The surface covered by this 75-residue minibinder consisted of an exposed β-strand edge and a neighbouring hydrophobic patch, rimmed by polar loops, on LptC, the periplasmic protein of the LPS export ABC transporter from a Bacillota bacterium. All structures and binding outcomes here were computed, not measured.

Target sequence: MKTKYILYVTFLFLLAACGTPENNQDEVPAPGPGQVFEKGMSLTYTDRGQKVWEIRAETLSQQDDDTGIVKAADVKISFYSTHGDIDHIITSDRGTISLKSNDVILEGNVIMESVPEKTVIYTERAHYKAGEDQVVSRDPVEIVRGTSFARGEGMTVNLKTNEITMIKPHGKK

Starting binder: GEVIVKIDTDSQTREFSFGDAKNIVKAEAEVEKDDEEGTATVTITVEDKDGRTQELSFKLPQNANIKAEIEVVED

Computed backbone of the complex, before any changes:
């Protein structure tokens, strides 16, 4: 059961925390927010003024029974170095984002580009573990660097060191 | 406790839970209307005690009767 609180949060410069009900248009009714999300979304995480990562997606939806989870389609995540350069980019067909933990589960045609390692990783599912600064997959992976490639089962990418580890390699070139 | 941001429209309420109220020092929601498209952009910003921020932005297919509320729910 939710309990309303006296709005301490509103005293922290929340003067823009309400929508303005102007132009109440009865001639252009829109579906509820749960049915139409086709105009794009972004989620940006910043640490003391420095961008750590940014997620962009084409659509956003939400599970009814967990308001801390956001689902997205056509996802792109950019991970930034401490100098503000993009170190890694991940794209996928779908993403599941925890607003509480900042973990992201990426599914479908997952492609991760690591700029400092000059490496591209292909897999079907990956998990960004925010508390561990890692991207992990337990699915088949293909890792490509220049003309060399390796296949295996699973990988870990350490986002602080940029180290890429394949868990069960099948054979490297 | 939780910090919950509620976005109300004519047809439905959506809630976004950003987690532990003990760590959150600021939360705000803004609605920016685009009369030409007939849409609105909702931006939710949450800051914790260590200076980390989340900014969630998304577009709604309407620009009328949108209200944003911030609620702290105690256990």
């Amino acid at each position: 059961m939710k309990t309303k609180y006296i709005l301490y949060v509103t005293f922290l410069f929340l003067l823009a925390a309400c929508g303005t009900p102007e132009n109440n248009q009865d001639e252009v009714p829109a579906p509820g927010p749960g049915q139409v999300f086709e105009k794009g979304m972004s989620l940006t995480y910043t640490d003391r003024g420095q961008k750590v990562w940014e997620i962009r997606a084409e659509t956003l939806s939400q599970q009814d029974d967990d308001t801390g989870i956001v689902k997205a389609a056509d996802v792109k995540i950019s991970f930034y170095s401490t100098h503000g350069d993009i170190d890694h980019i991940i794209t996928s067909d779908r993403g599941t984002i925890s607003l509480k933990s900042n973990d992201v589960i990426l599914e479908g045609n997952v492609i991760m580009e690591s700029v400092p390692e000059k490496t591209v990783i292909y897999t079907e599912r990956a998990h960004y573990k925010a508390g561990e600064d890692q991207v992990v997959s337990r699915d088949p992976v293909e890792i490509v660097r220049g003309t060399s490639f390796a296949r295996g089962e699973g990988m870990t990418v350490n986002l602080k060191t940029n180290e890429i580890t394949m868990i069960k390699p099948h054979g490297k070139k | 406790g939780e910090v919950i941001v509620k976005i109300d429209t004519d047809s439905q309420t959506r809630e976004f839970s950003f987690g532990d109220a003990k760590n959150i020092v600021k939360a705000e929601a803004e609605v920016e209307k685009d009369d030409e498209e007939g849409t609105a952009t909702v931006t939710i910003t949450v800051e914790d005690k260590d200076g980390r921020t989340q900014e969630l932005s998304f577009k709604l297919p309407q620009n009328a009767n949108i209200k944003a509320e911030i609620e702290v729910v105690e256990d």

Binder strand 5 paired with the target backbone at Ser42, Thr44, Thr46 and Arg48, while strand 2 lay against target Gln62, Thr67, Val70 and Leu99. Each mutant was made from and compared with the parent, meaning the best design up to that point.

## Mutant 1

On a quick pass, p.Ser11Asp/p.Lys33Ala seemed neutral for predicted binding. Neither binder position, 11 in a loop or 33 in strand 3, held a steady target contact before or after, which probably explained the indifference. The pose shifted, and the starting design remained the parent.

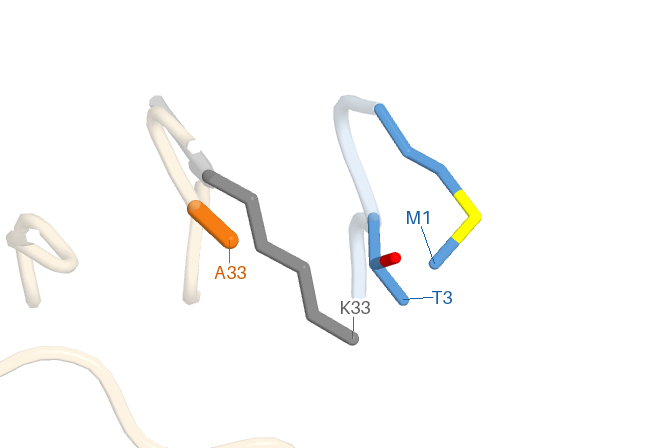
The p.Lys33Ala site with the old binder overlaid on the new pose, showing the old side chain in gray, the new in orange, and target Met1 and Thr3 in blue. Throughout, dashed lines are the polar contacts of just the one model drawn; the text goes by what most predictions agree on, which may be fewer bonds.

## Mutant 2

The pair p.Ser11Asp/p.Lys33Glu left predicted affinity about as it was. Again, neither position engaged the target steadily. As the pose shifted, binder Leu60 met target Phe37, while binder Gln54 and Phe58 lost their packing against target Tyr45 and Leu60, respectively, perhaps an even trade.

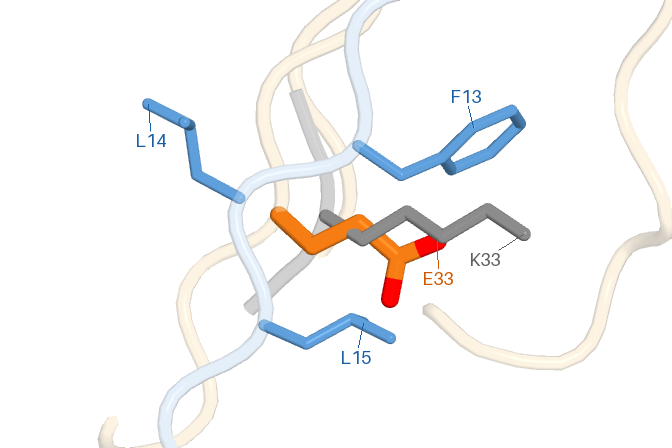
Overlay of p.Lys33Glu, with target Phe13, Leu14 and Leu15.

## Mutant 3

With p.Ser17Thr applied, predicted binding was enhanced, and this mutant became the parent. In strand 2, serine had paired backbone to backbone with target Thr67 and rested against it. Threonine kept both contacts, added another hydrogen bond to Thr67 and reached target Lys100. Its extra methyl group and preference for strands plausibly helped, although the shifted pose also brought binder Ile70 against target Leu7.

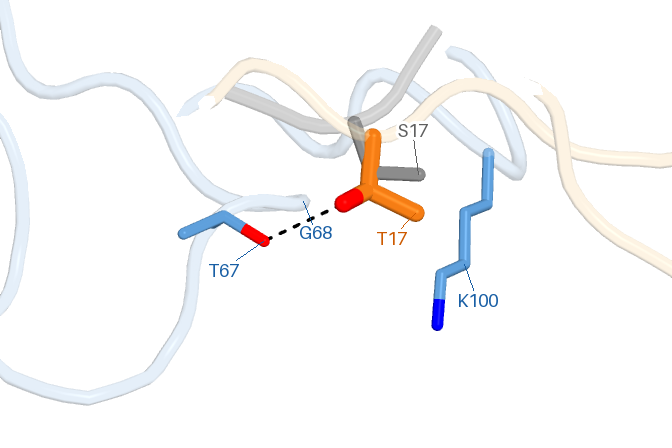
Close-up of p.Ser17Thr, with target Thr67, Gly68 and Lys100.

## Mutant 4

Relative to the parent, p.Lys33Gln made a roughly equivalent binder in the prediction and was not kept. Lysine had grazed target Phe13 and Leu15, whereas glutamine lay against target Thr3 and formed a backbone hydrogen bond with it. Binder Ile70 left target Leu7. Exchanging contacts along the target's N-terminal stretch appeared to matter little.

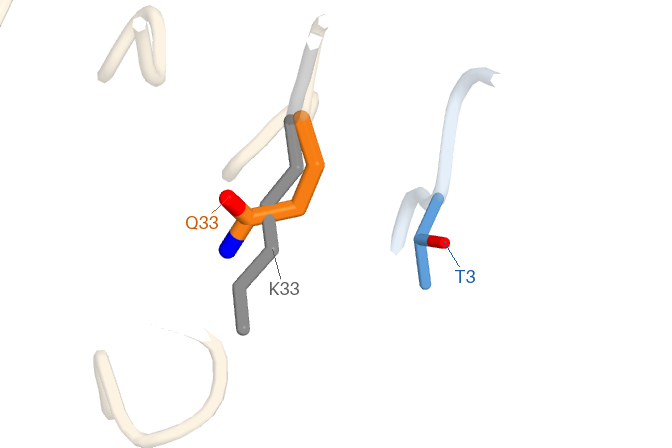
Overlay of p.Lys33Gln, with target Thr3.

## Mutant 5

Computed binding strength for p.Asp8Thr/p.Val73Thr was higher than for the parent, and both replacements were carried forward. Position 8, in binder strand 1, had no stable target contact either way. Position 73, in strand 6, lost a faint touch on target Lys4, and binder Ile70 came away from target Leu7 as the pose shifted. These contacts did not explain the gain, and neither replacement was tested alone.

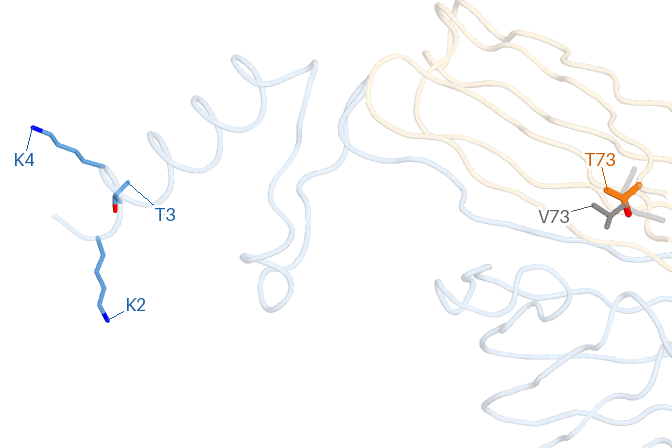
Close-up of p.Val73Thr, with target Lys2, Thr3 and Lys4.

## Mutant 6

Predicted binding with p.Gly19Ser worsened sharply. The glycine, in the loop after strand 2, had brushed target Leu99 and Lys100. In the shifted pose, serine instead made a backbone hydrogen bond to target Gly40. Glycine allows backbone angles that other residues adopt poorly, and the loop may have needed that freedom.

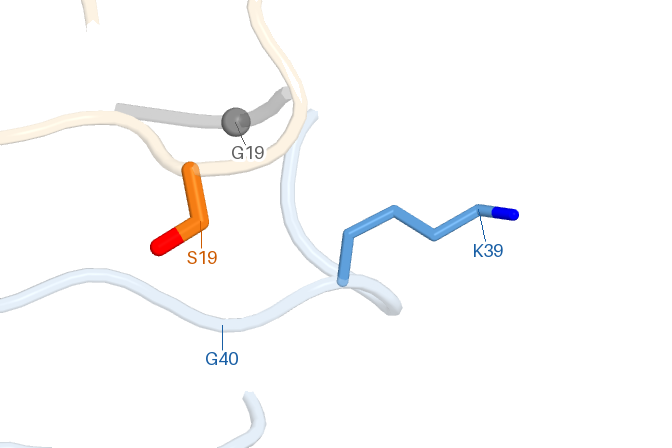
Overlay of p.Gly19Ser, with target Lys39 and Gly40.

## Mutant 7

At a glance, p.Glu55Trp seemed to hurt predicted binding badly. Glutamate, in the middle of strand 5, had paired with the backbone of target Thr44. Tryptophan lay against target Pro31, Gln35, Gln62, Asp64 and Asp65 in a different pose. The bulky ring possibly favored an arrangement whose packing could not make up for the lost strand pairing.

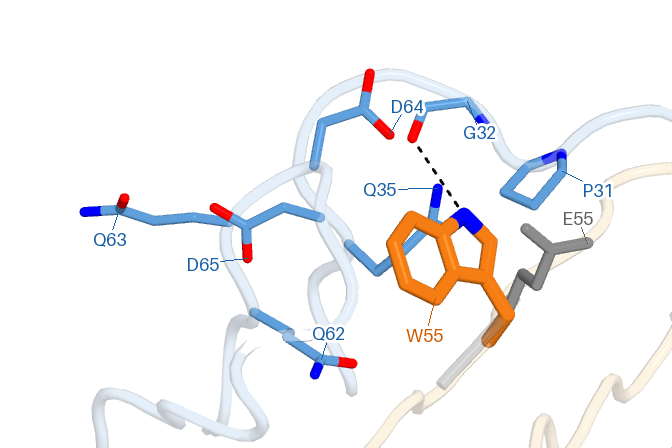
Overlay of p.Glu55Trp, with target Pro31, Gly32, Gln35, Gln62, Gln63, Asp64 and Asp65.

## Mutant 8

The replacement p.Leu56Ile greatly weakened modelled affinity. Leucine in strand 5 had sat against target Leu43, but isoleucine met target Met41 instead, and binder Thr17 lost its packing on target Lys100. The two side chains are isomers, so shape was the likely cause: branching nearer the backbone may have spoiled the fit.

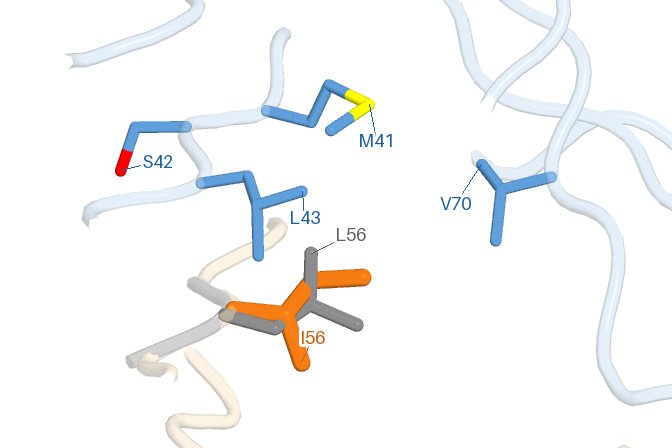
Overlay of p.Leu56Ile, with target Met41, Ser42, Leu43 and Val70.

## Mutant 9

With p.Arg52Leu/p.Ser57Thr applied, expected binding was much reduced. In strand 5, Arg52 had lain against target Tyr45 and Asp47, and Ser57 had paired with the backbone of target Ser42. The binder took a different pose, with leucine only skimming target Pro31 and threonine target Gln62. Contacts near both ends of the strand were thus lost, though the blame could not be divided between the replacements.

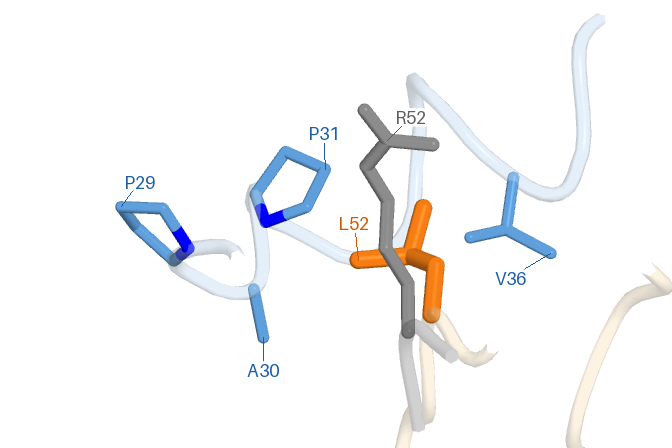
Overlay of p.Arg52Leu, with target Pro29, Ala30, Pro31 and Val36.

## Mutant 10

Compared with the parent, p.Arg14Tyr/p.Gly19Gln gave a poorer predicted binder. Position 14, in strand 2, swapped a marginal contact with target Gln62 for one with Gln35. Binder Gln19 settled against target Lys100, which glycine had only brushed, but binder Phe58 lost target Leu60. The drop was consistent with a preference for glycine in the loop, although the tyrosine could also have contributed.

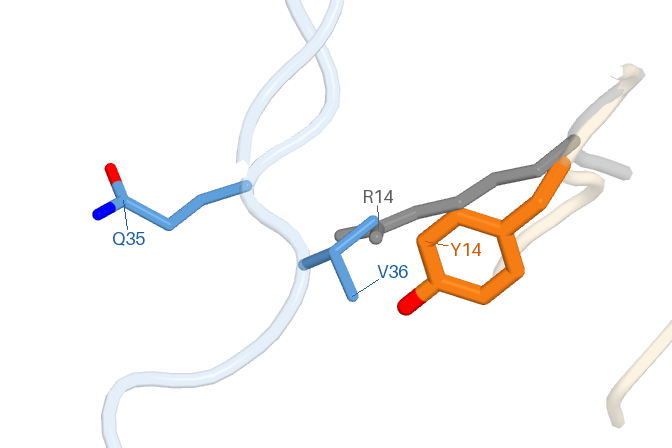
Overlay of p.Arg14Tyr, with target Gln35 and Val36.

## Mutant 11

Modelled binding strength for p.Arg52Tyr was far lower than for the parent. Packing against target Tyr45 and Asp47 gave way to a contact with target Pro29 in a different pose. Arginine had sat near the like-charged target Arg48, yet both mutants lacking it fared much worse. Its long, flexible chain and positive charge beside Asp47 may have outweighed that repulsion.

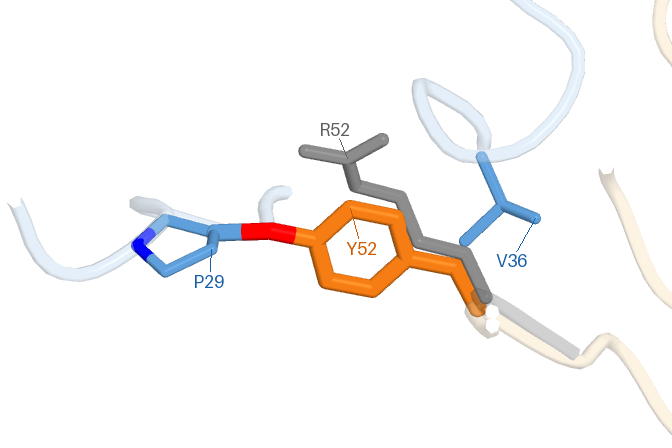
Overlay of p.Arg52Tyr, with target Pro29 and Val36.

## Mutant 12

Predicted binding with p.Glu55Met held, and the parent stayed unchanged. Methionine preserved the backbone hydrogen bond to target Thr44, while a shift brought binder Thr39 against target Lys39. Taken with the tryptophan result, this suggested that the charge was dispensable provided the side chain allowed the strands to pair.

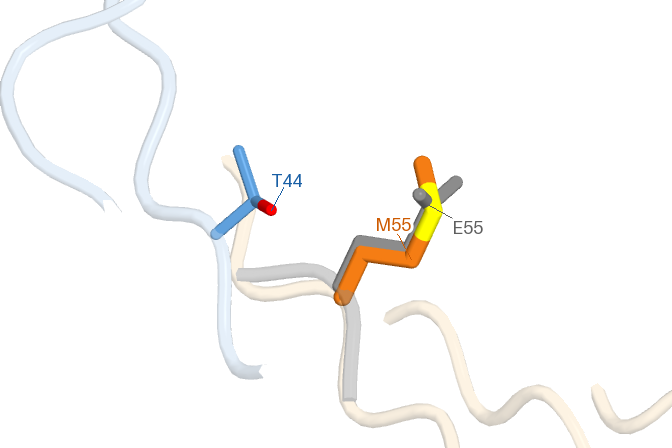
Overlay of p.Glu55Met, with target Thr44.

## Mutant 13

On a quick look, p.Phe16Met seemed to hurt computed binding. From strand 2, phenylalanine had nestled among target Leu60, Gln62, Val70 and Leu99. Methionine made only glancing contact with target Phe37, Gln62, Thr67 and Leu99, so its slimmer chain probably underfilled the patch. New packing of binder Thr39 on target Lys39, and binder Gln54 on target Leu43, did not compensate.

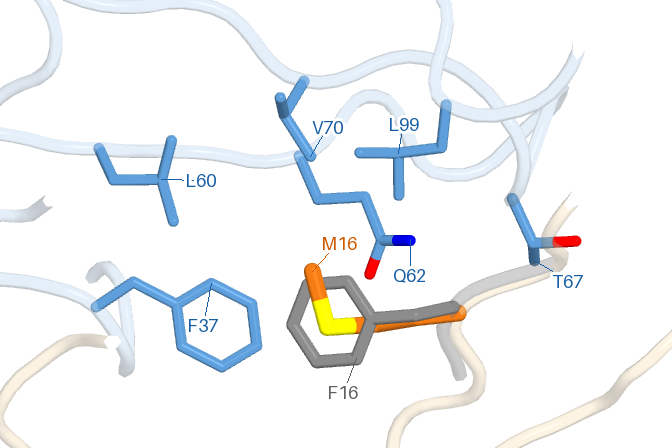
Close-up of p.Phe16Met, with target Phe37, Leu60, Gln62, Thr67, Val70 and Leu99.

## Mutant 14

The pair p.Glu2Phe/p.Phe18Tyr weakened predicted affinity. In strand 1, the salt bridge from Glu2 to target Lys100 was replaced by simple packing. In strand 2, tyrosine rested on target Leu99 as phenylalanine had. The lost charge pair was the more visible explanation, but a cost from the added hydroxyl could not be excluded.

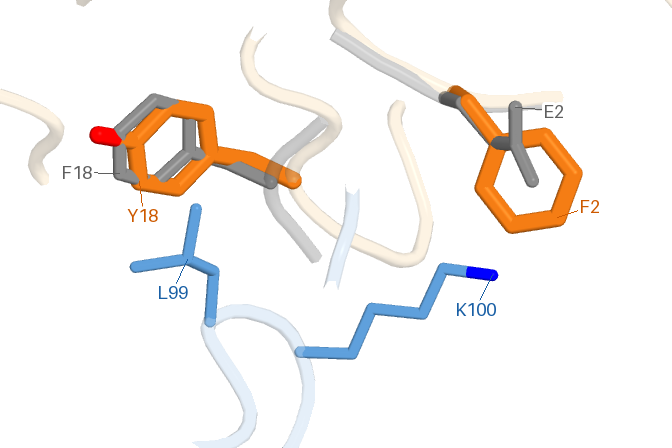
Overlay of p.Glu2Phe/p.Phe18Tyr, with target Leu99 and Lys100.

## Mutant 15

With p.Phe16Met/p.Phe58Leu applied, modelled binding was reduced. Of its former partners, position 16 retained only target Leu99. Position 58, in strand 5, kept target Met41 but exchanged Leu60 for Glu38. Binder Ile7, Thr9 and Gln12 gathered on target Phe37, while binder Thr17 lost its packing on target Thr67, and binder Gln54 its hydrogen bond to the Leu99 backbone. Since p.Phe16Met had already been unfavorable alone, the effect of the leucine remained unclear.

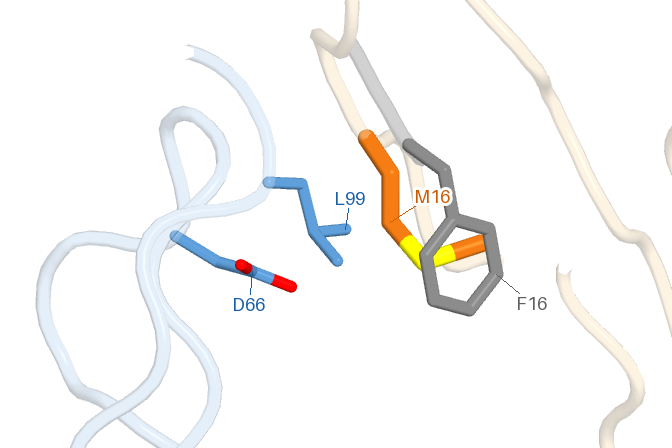
Overlay of p.Phe16Met, with target Asp66 and Leu99.

## The best design and what the predictions favored

The best design was mutant 5, which carried p.Asp8Thr/p.Ser17Thr/p.Val73Thr and was predicted to bind far better than the start.

Final binder: GEVIVKITTDSQTREFTFGDAKNIVKAEAEVEKDDEEGTATVTITVEDKDGRTQELSFKLPQNANIKAEIEVTED

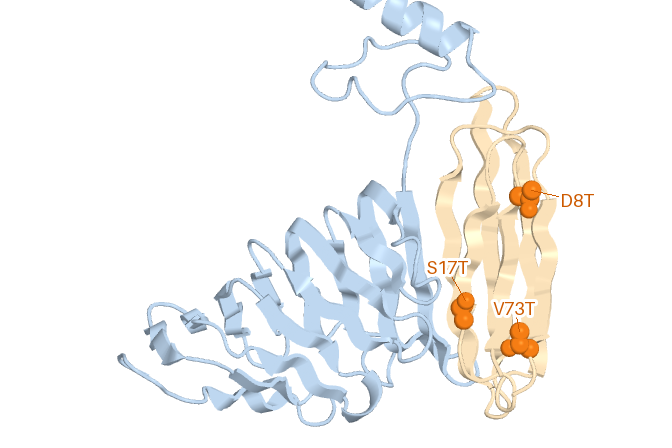
The whole final complex, with the target in pale blue, the binder in pale orange and side chains that differ from the start as orange spheres.

The predictions favored a binder that extended the target's sheet, with the backbones of binder Gly51, Thr53, Glu55, Ser57 and Lys59 paired along the target from Arg48 to Gly40. Between them, the preferred side chains were arginine at 52, against target Tyr45 and Asp47, and leucine at 56, on target Leu43. Binder Gln54 supplied hydrogen bonds to target Leu99 and Asn102, and binder Phe58 covered target Met41 and Leu60.

Along binder strand 2, the models favored an aromatic ring at 16 to fill the hydrophobic patch and threonine at 17 to engage target Thr67 and Lys100, followed by glycine in the loop at 19. Glutamate at 2, phenylalanine at 18 and the threonines at 8 and 73 had support only from paired replacements.

Binder positions 11 and 33 tolerated what was tried, and 55 accepted methionine. The changes to avoid, by these predictions, were tryptophan at 55, isoleucine at 56, methionine at 16, and giving up Arg52 or Gly19, even when new contacts appeared in exchange.